# Editing a minibinder against a CHCHD7 helix pair

The binder covered two helices and their connecting loop on coiled-coil-helix-coiled-coil-helix domain-containing protein 7 (CHCHD7) from Plakobranchidae, a surface of mixed aromatic, aliphatic and charged side chains.

Target sequence: MADDKQKHRFCDNQHKKSAYEAAMHFKNPCVKEHQMTMQCLDETGYDRAQCDKFYENYRNCKKFWSWITAERKRKGIKPHLPDPDDREAVKQEYIHLMHQT

Starting 80-residue binder: NSSSSLSASVKELLSEIAEYAKEYEEQGDEENFKKKAKKIYKKLKKKGEAKKVKIAKRYVKLLLDLKKEDPDMFKYVLSQ

Modelled complex:
């Protein structure tokens, strides 16, 4: 009971509290960014121009994790998309690599 | 949250458009989707529902753009 709706601010740091929620986030490292964009669209009557910052943030998140997943696949590292608990550490690793190009 | 900040009648409108967009996703027929959207705009204009026309056009444009730019977000928007 405590974890159904309160799960809820959950998107940020409680993802591993529920096997169901872990499965949802397993496939999409950008669920929070999706939700923020949709909230803005809903609040503005689907005025994309007012939500550009949120959409850009989501798009950048998606590009970043797509790049990470592709690099891990190329290197033979599994899982290709890191498990949620590992994502912060992997993110920091790849942020440094991104600056070395 | 069980409901958005949009009214029930707006949510019904967006659901109707979303169903046509799901057909578009399955069949690839963009022109048929646009044709169905135009029928909705005409009906809303006849009823004097200018705010709903505005929202509907924004939603349709968003879906058309996302289908090309970001199919994952397209599907996510439709699931809402």
């Amino acid at each position: 009971m405590a974890d159904d709706k309160q799960k809820h601010r959950f998107c940020d740091n409680q993802h591993k509290k529920s096997a169901y929620e872990a499965a949802m986030h397993f496939k999409n490292p950008c669920v929070k960014e999706h939700q923020m964009t949709m909230q803005c669209l809903d609040e503005t009557g689907y005025d994309r121009a007012q939500c550009d910052k949120f959409y850009e943030n989501y798009r950048n998140c998606k590009k970043f994790w797509s790049w990470i997943t592709a690099e891990r696949k190329r290197k033979g590292i599994k899982p290709h998309l890191p498990d949620p608990d590992d994502r912060e550490a992997v993110k920091q690793e790849y942020i440094h690599l991104m600056h070395q190009t | 949250n069980s409901s958005s900040s949009l009214s029930a009648s707006v949510k019904e409108l967006l659901s109707e458009i979303a169903e046509y967009a799901k057909e578009y996703e399955e069949q690839g027929d963009e022109e048929n989707f646009k044709k169905k959207a135009k029928k909705i705009y005409k009906k809303l204009k006849k009823k004097g529902e200018a705010k709903k026309v505005k929202i509907a056009k924004r939603y349709v444009k968003l879906l058309l753009d996302l289908k090309k730019e970001d199919p994952d977000m397209f599907k996510y928007v439709l699931s809402q």

All structures and binding outcomes here were computed, not measured. Each mutant was made from, and compared with, the best design so far, called the template. Residues belong to the binder unless marked as the target's.

## L62→P/L66→F

L62→P/L66→F was predicted to impair binding severely, and gave no reliable complex. L62 had lain against target Y46, while L66 only grazed target Y55. Proline probably disrupted the binder's third helix, although the edits were not separated here.

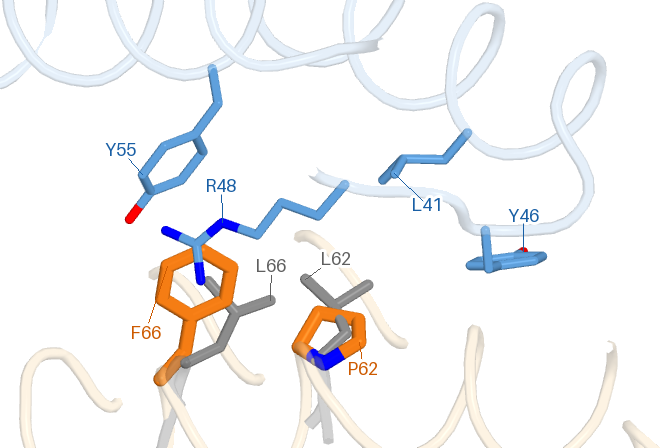
L62→P/L66→F overlaid on the template's pose near target L41, Y46, R48 and Y55, with old side chains gray, new ones orange and target residues blue. Each close-up shows one of several predicted models, with close polar atoms joined by dashes; only those that persist from model to model count as bonds in the text.

## R58→N

R58→N seemed to help binding in the model, and became the template. Arginine had formed a salt bridge with target D47 and a hydrogen bond to the target T44 backbone. Asparagine bonded to the target G45 backbone instead, still touching target Y46 and D47. I55 now reached target G45, and L62 reached target L41 and R48, suggesting that the shorter side chain let helix 3 settle closer.

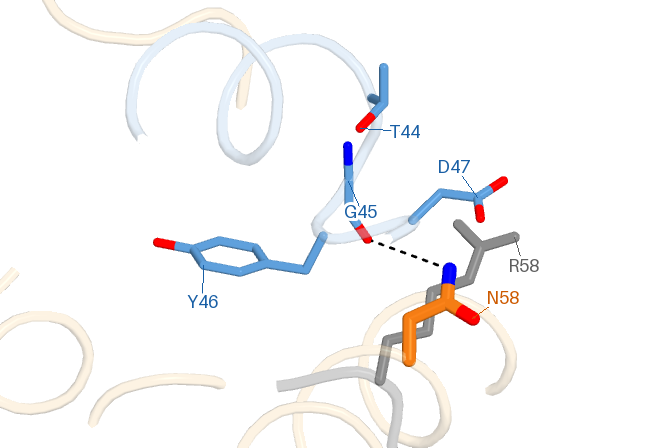
R58→N beside target T44, G45, Y46 and D47.

## Y59→R

The Y59→R form was predicted to grip far less tightly, with no credible pose. Y59 had rested against target Y46, and a flexible, charged side chain was presumably a poor substitute for ring-against-ring packing.

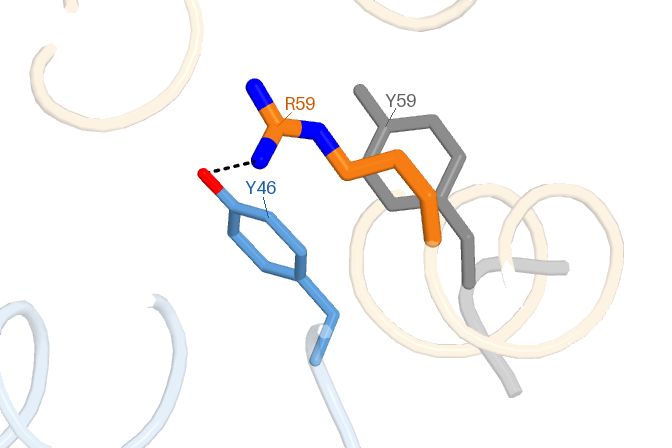
Y59→R beside target Y46.

## D65→E

Predicted binding was impaired by D65→E. Both acids paired with target R48, but contacts from M73 to target Y55 and from Q80 to target M38 disappeared. The extra methylene's effect on those distant contacts had no clear explanation.

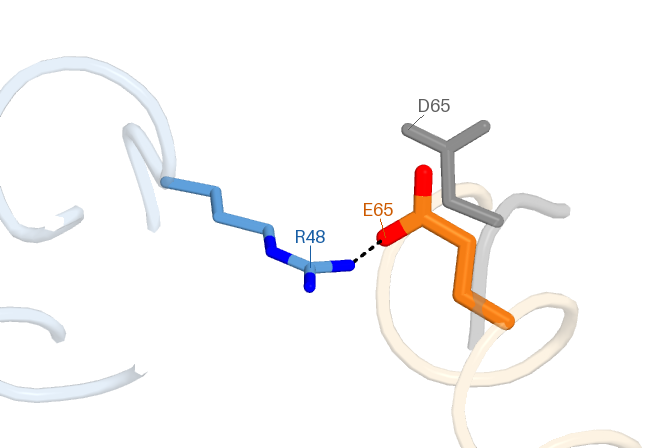
D65→E beside target R48.

## S3→K/L66→F

S3→K/L66→F came out as a better predicted binder and was carried forward. Position 3, in the N-terminal loop, only brushed target D42 either way. Phenylalanine, like leucine, met target Y55, perhaps offering its ring a broader surface, while Q80 lost its packing on target M38. This pair alone could not apportion the credit.

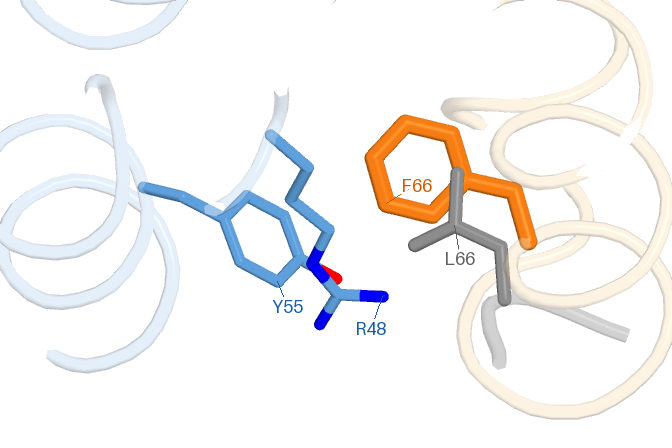
L66→F beside target R48 and Y55.

## Y59→F/D70→Q

By the model's reckoning, Y59→F/D70→Q was far weaker than the template, and could not be placed with confidence. D70, in the loop after helix 3, had hydrogen-bonded to target Y55 and paired with target K62. Glutamine removed that charge, while phenylalanine removed the hydroxyl from the ring lying against target Y46. Either loss could have mattered.

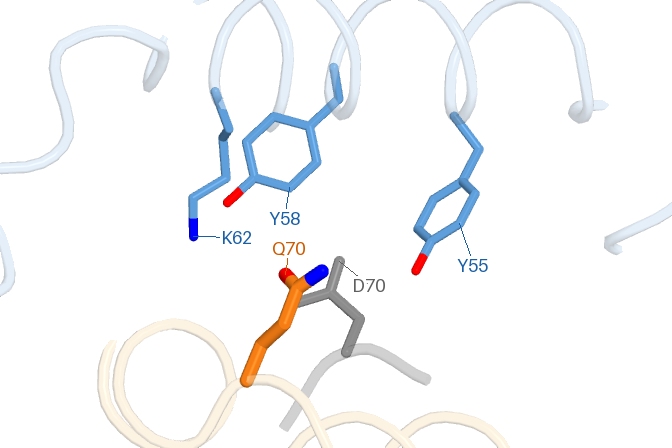
D70→Q beside target Y55, Y58 and K62.

## I55→F

I55→F was predicted to impair binding. The ring still touched target G45, but S4 and S5 lost their hydrogen bonds to target D42. Added bulk on helix 3 may have displaced the binder's N-terminal loop.

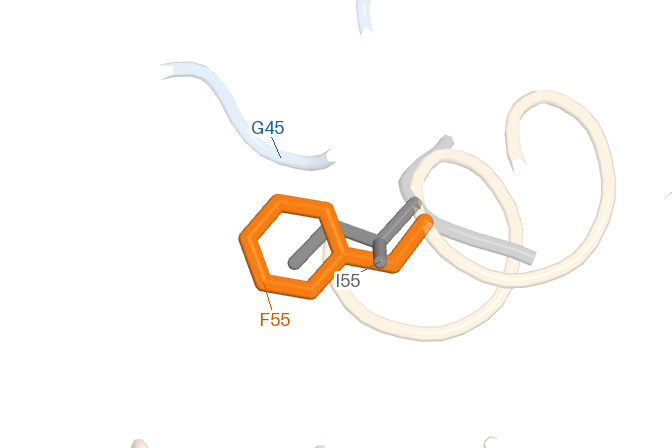
I55→F beside target G45.

## K3→A/F66→L/V77→N/Q80→N

K3→A/F66→L/V77→N/Q80→N appeared to hurt binding in the model. The binder shifted, and position 66 moved from target Y55 to target H34 and Y58. In helix 4, N77 traded valine's packing on target M38 for a hydrogen bond to target H34. A3 made only glancing contact and N80 nothing persistent. New contacts along helix 3 apparently did not compensate, and S4 and S5 again let go of target D42.

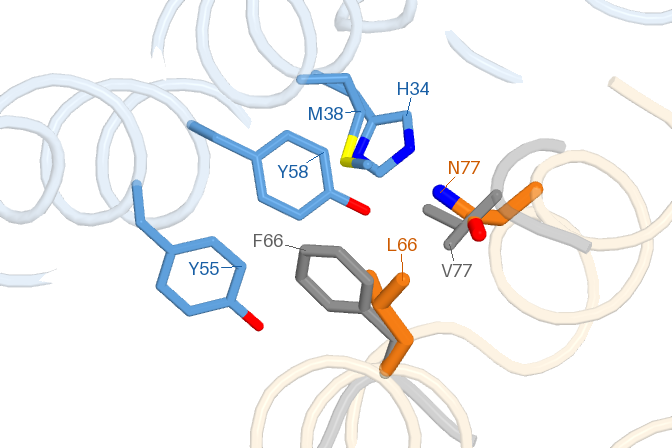
F66→L and V77→N near target H34, M38, Y55 and Y58, with the old binder overlaid on the new pose.

## F66→L

The F66→L form was expected to hold the target less tightly. Leucine still reached target Y55, so the difference probably lay in how well the side chains fitted together. This reversion isolated position 66 and supported a contribution from phenylalanine to the earlier gain.

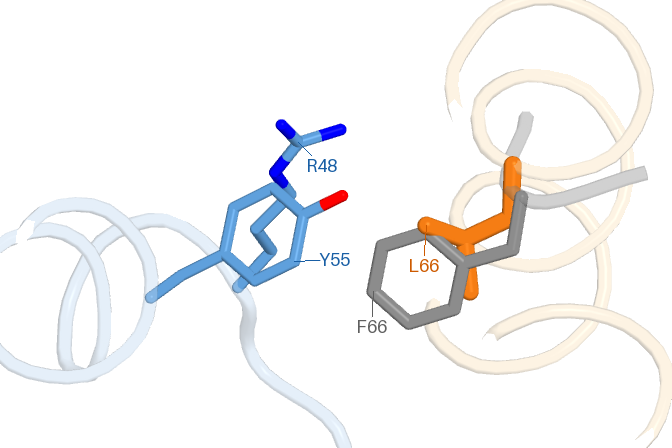
F66→L beside target R48 and Y55.

## L6→I/I55→V/Y59→E/D65→R

Computed binding fell steeply with L6→I/I55→V/Y59→E/D65→R, and no dependable pose emerged. Glutamate replaced an aromatic partner of target Y46, and arginine put a positive charge where an acid had paired with target R48. Both looked costly, but the milder edits, at L6 against target D42 and Y46 and at I55 against target G45, could not be excused.

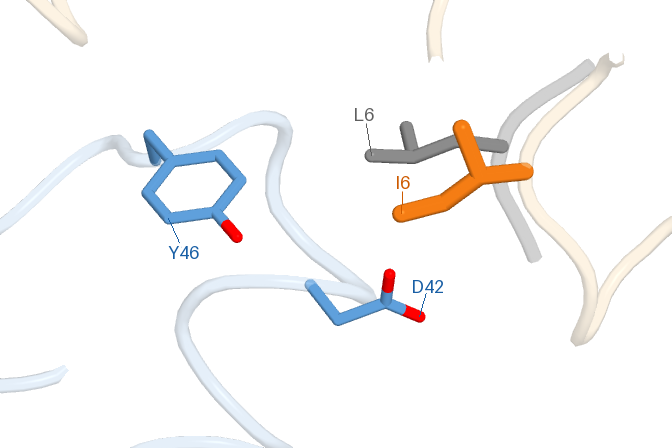
L6→I overlaid on the template's pose near target D42 and Y46.

## K11→R/V53→L/D65→E/Y76→S

K11→R/V53→L/D65→E/Y76→S was judged a better binder by the model and became the template. Positions 11 and 53 made no lasting target contact, and E65 kept the bridge to target R48. Y76 had leaned on target M24, H34 and M38; serine kept the M38 contact and hydrogen-bonded to H34.

F66 gained target R48, V77 gained target Y46, and Q80 bonded to the target M38 backbone, though L6 left target D42 and M73 left target H34. A smaller residue 76 may have let helix 4 reseat, but no edit was isolated, and D65→E alone had been unfavorable.

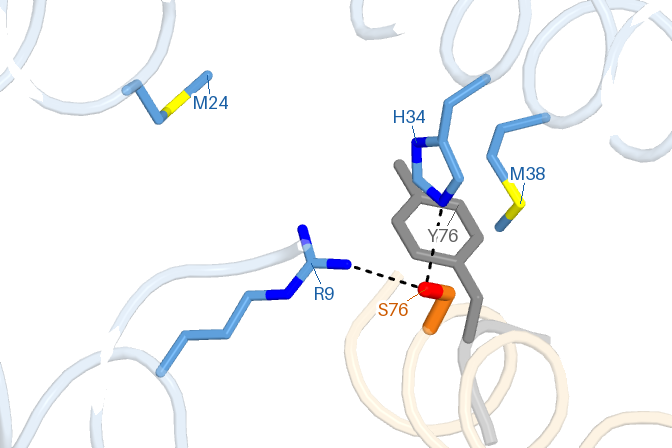
Y76→S beside target R9, M24, H34 and M38.

## L14→W/F66→Y

The model rated L14→W/F66→Y weaker than the template. Y66 preserved the contacts with target R48 and Y55, but tryptophan in helix 1 lost leucine's hold on target Y46. L6 also left that ring, and S5 lost backbone-mediated bonds to target D42, although S7 gained a bond there. Crowding by tryptophan was plausible, but unproven.

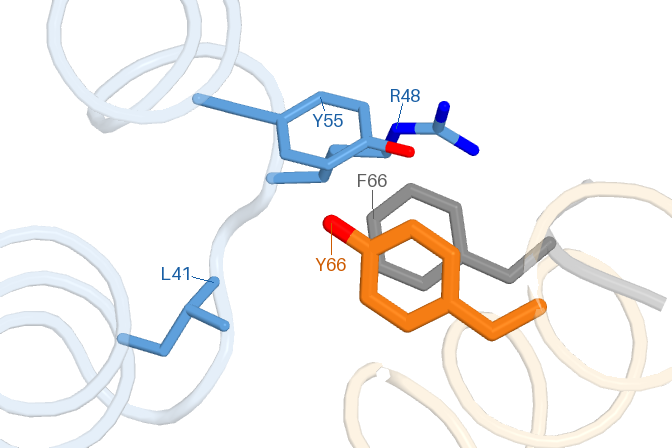
F66→Y beside target L41, R48 and Y55.

## S5→G/K22→R/N58→L/D70→E

S5→G/K22→R/N58→L/D70→E was predicted to weaken binding. Position 22 stayed off the interface, while the other edits each shed hydrogen bonds: G5 to target D42, L58 to the target G45 backbone, and E70 to target Y55. The salt bridge to target K62 survived and D72 added another, suggesting that charge pairing did not replace those bonds.

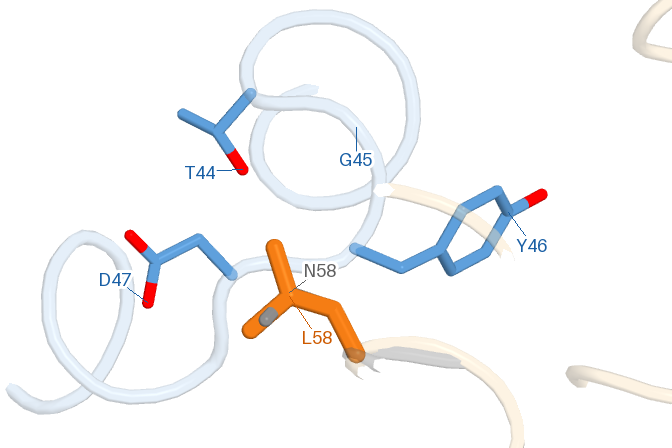
N58→L beside target T44, G45, Y46 and D47.

## N58→T/E65→P/E69→A/M73→F

N58→T/E65→P/E69→A/M73→F seemed to hurt modelled binding badly, leaving no trustworthy complex. It removed both acidic partners of target R48 and put proline into helix 3. It also replaced the asparagine bonded to target G45 and the pliable methionine lying among target M38, Y55 and Y58. No single cause could be assigned.

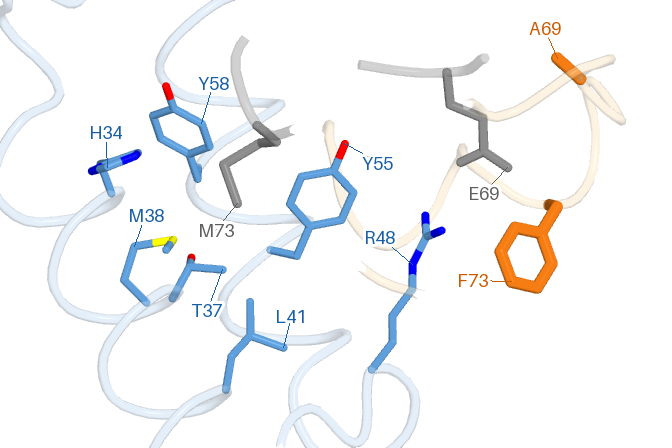
M73→F and E69→A overlaid on the template's pose near target H34, T37, M38, L41, R48, Y55 and Y58.

## L6→I/N58→F/Y59→P/M73→L

The L6→I/N58→F/Y59→P/M73→L form had a much weaker predicted grip and no convincing pose. Three of the edited residues had touched target Y46, and M73 had touched target M38, Y55 and Y58. Proline at 59 was an obvious suspect, since it removed the ring and probably strained the helix.

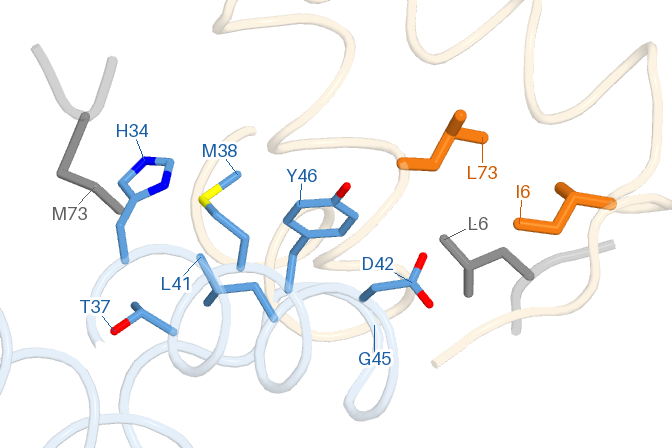
M73→L and L6→I overlaid on the template's pose near target H34, T37, M38, L41, D42, G45 and Y46.

## E31→K/L62→V

Predicted binding was essentially unchanged by E31→K/L62→V, and the template was kept. Position 31, in helix 2, lay off the interface. Valine retained target Y46 but lost target L41 and R48, while L6 switched from target Y46 to D42. Leucine's longer reach therefore looked dispensable.

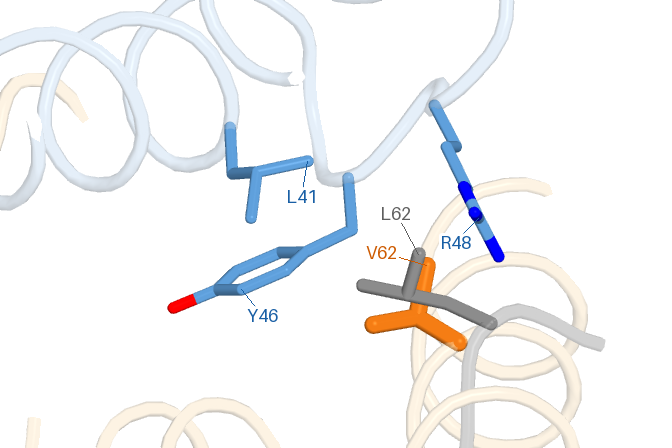
L62→V beside target L41, Y46 and R48.

## I55→A/S76→V

I55→A/S76→V registered as a far worse binder in the model. Alanine scarcely reached target G45, and valine, lacking a hydroxyl, kept target M38 but lost the bond to target H34. S4 and S5 also released target D42, as with I55→F, hinting that isoleucine's size helped position that loop. The two edits' shares remained unknown.

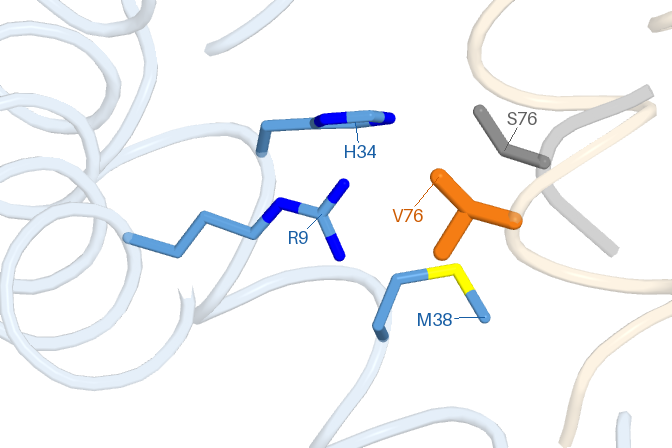
S76→V beside target R9, H34 and M38.

## E31→K/V77→I

By the model's estimate, E31→K/V77→I bound about as well as the template, which stayed. K31 again made no persistent contact. Isoleucine kept target M38 but lost target Y46, and M73 lost target Y55. Position 77 apparently tolerated a slightly larger aliphatic side chain.

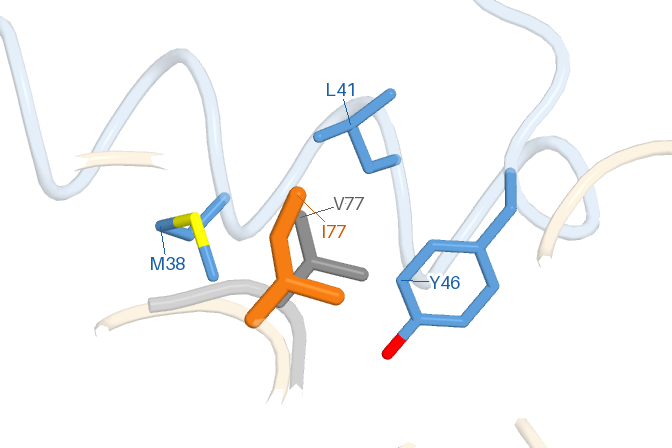
V77→I beside target M38, L41 and Y46.

## The resulting design

The best design carried S3→K/K11→R/V53→L/R58→N/D65→E/L66→F/Y76→S. It had a confidently modelled interface and was predicted to bind far better than the starting binder.

Final sequence: NSKSSLSASVRELLSEIAEYAKEYEEQGDEENFKKKAKKIYKKLKKKGEAKKLKIAKNYVKLLLEFKKEDPDMFKSVLSQ

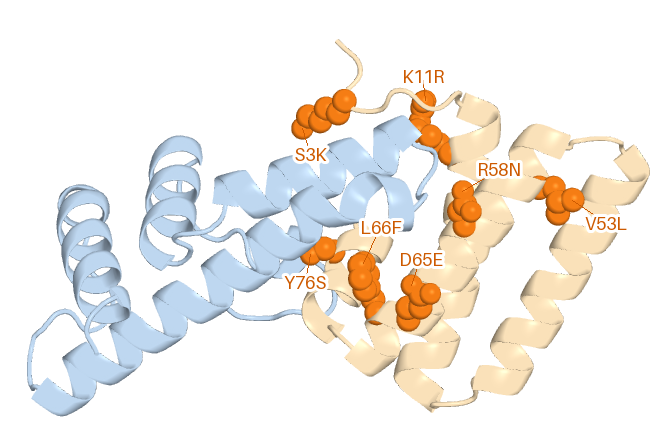
The whole final complex, with the target pale blue, the binder pale orange and side chains differing from the start as orange spheres.

## What this target wants from a binder

The predictions favored enclosing target Y46 with hydrophobic side chains, chiefly L6, L14, Y59 and L62. Every mutant that replaced Y59 lost its pose, though only arginine was tested alone. Along the neighboring target backbone, they favored isoleucine at 55 and a short hydrogen-bonding asparagine at 58, with S4 and S5 holding target D42.

Farther along, phenylalanine suited position 66 better than leucine against target Y55. The best design kept acids at 65 and 69 for target R48, and aspartate at 70 for target Y55 and K62. It covered target M38 with M73, S76 and V77, the serine also bonding to target H34. Much of this pattern rested on contacts and combined edits, so individual contributions were less certain.

Conservative aliphatic swaps appeared tolerable at 62 and 77. The predictions argued against proline in helix 3, charge at 59, much larger or smaller residues at 55, and edits that stripped the acids facing target R48 or loosened the hold on target D42.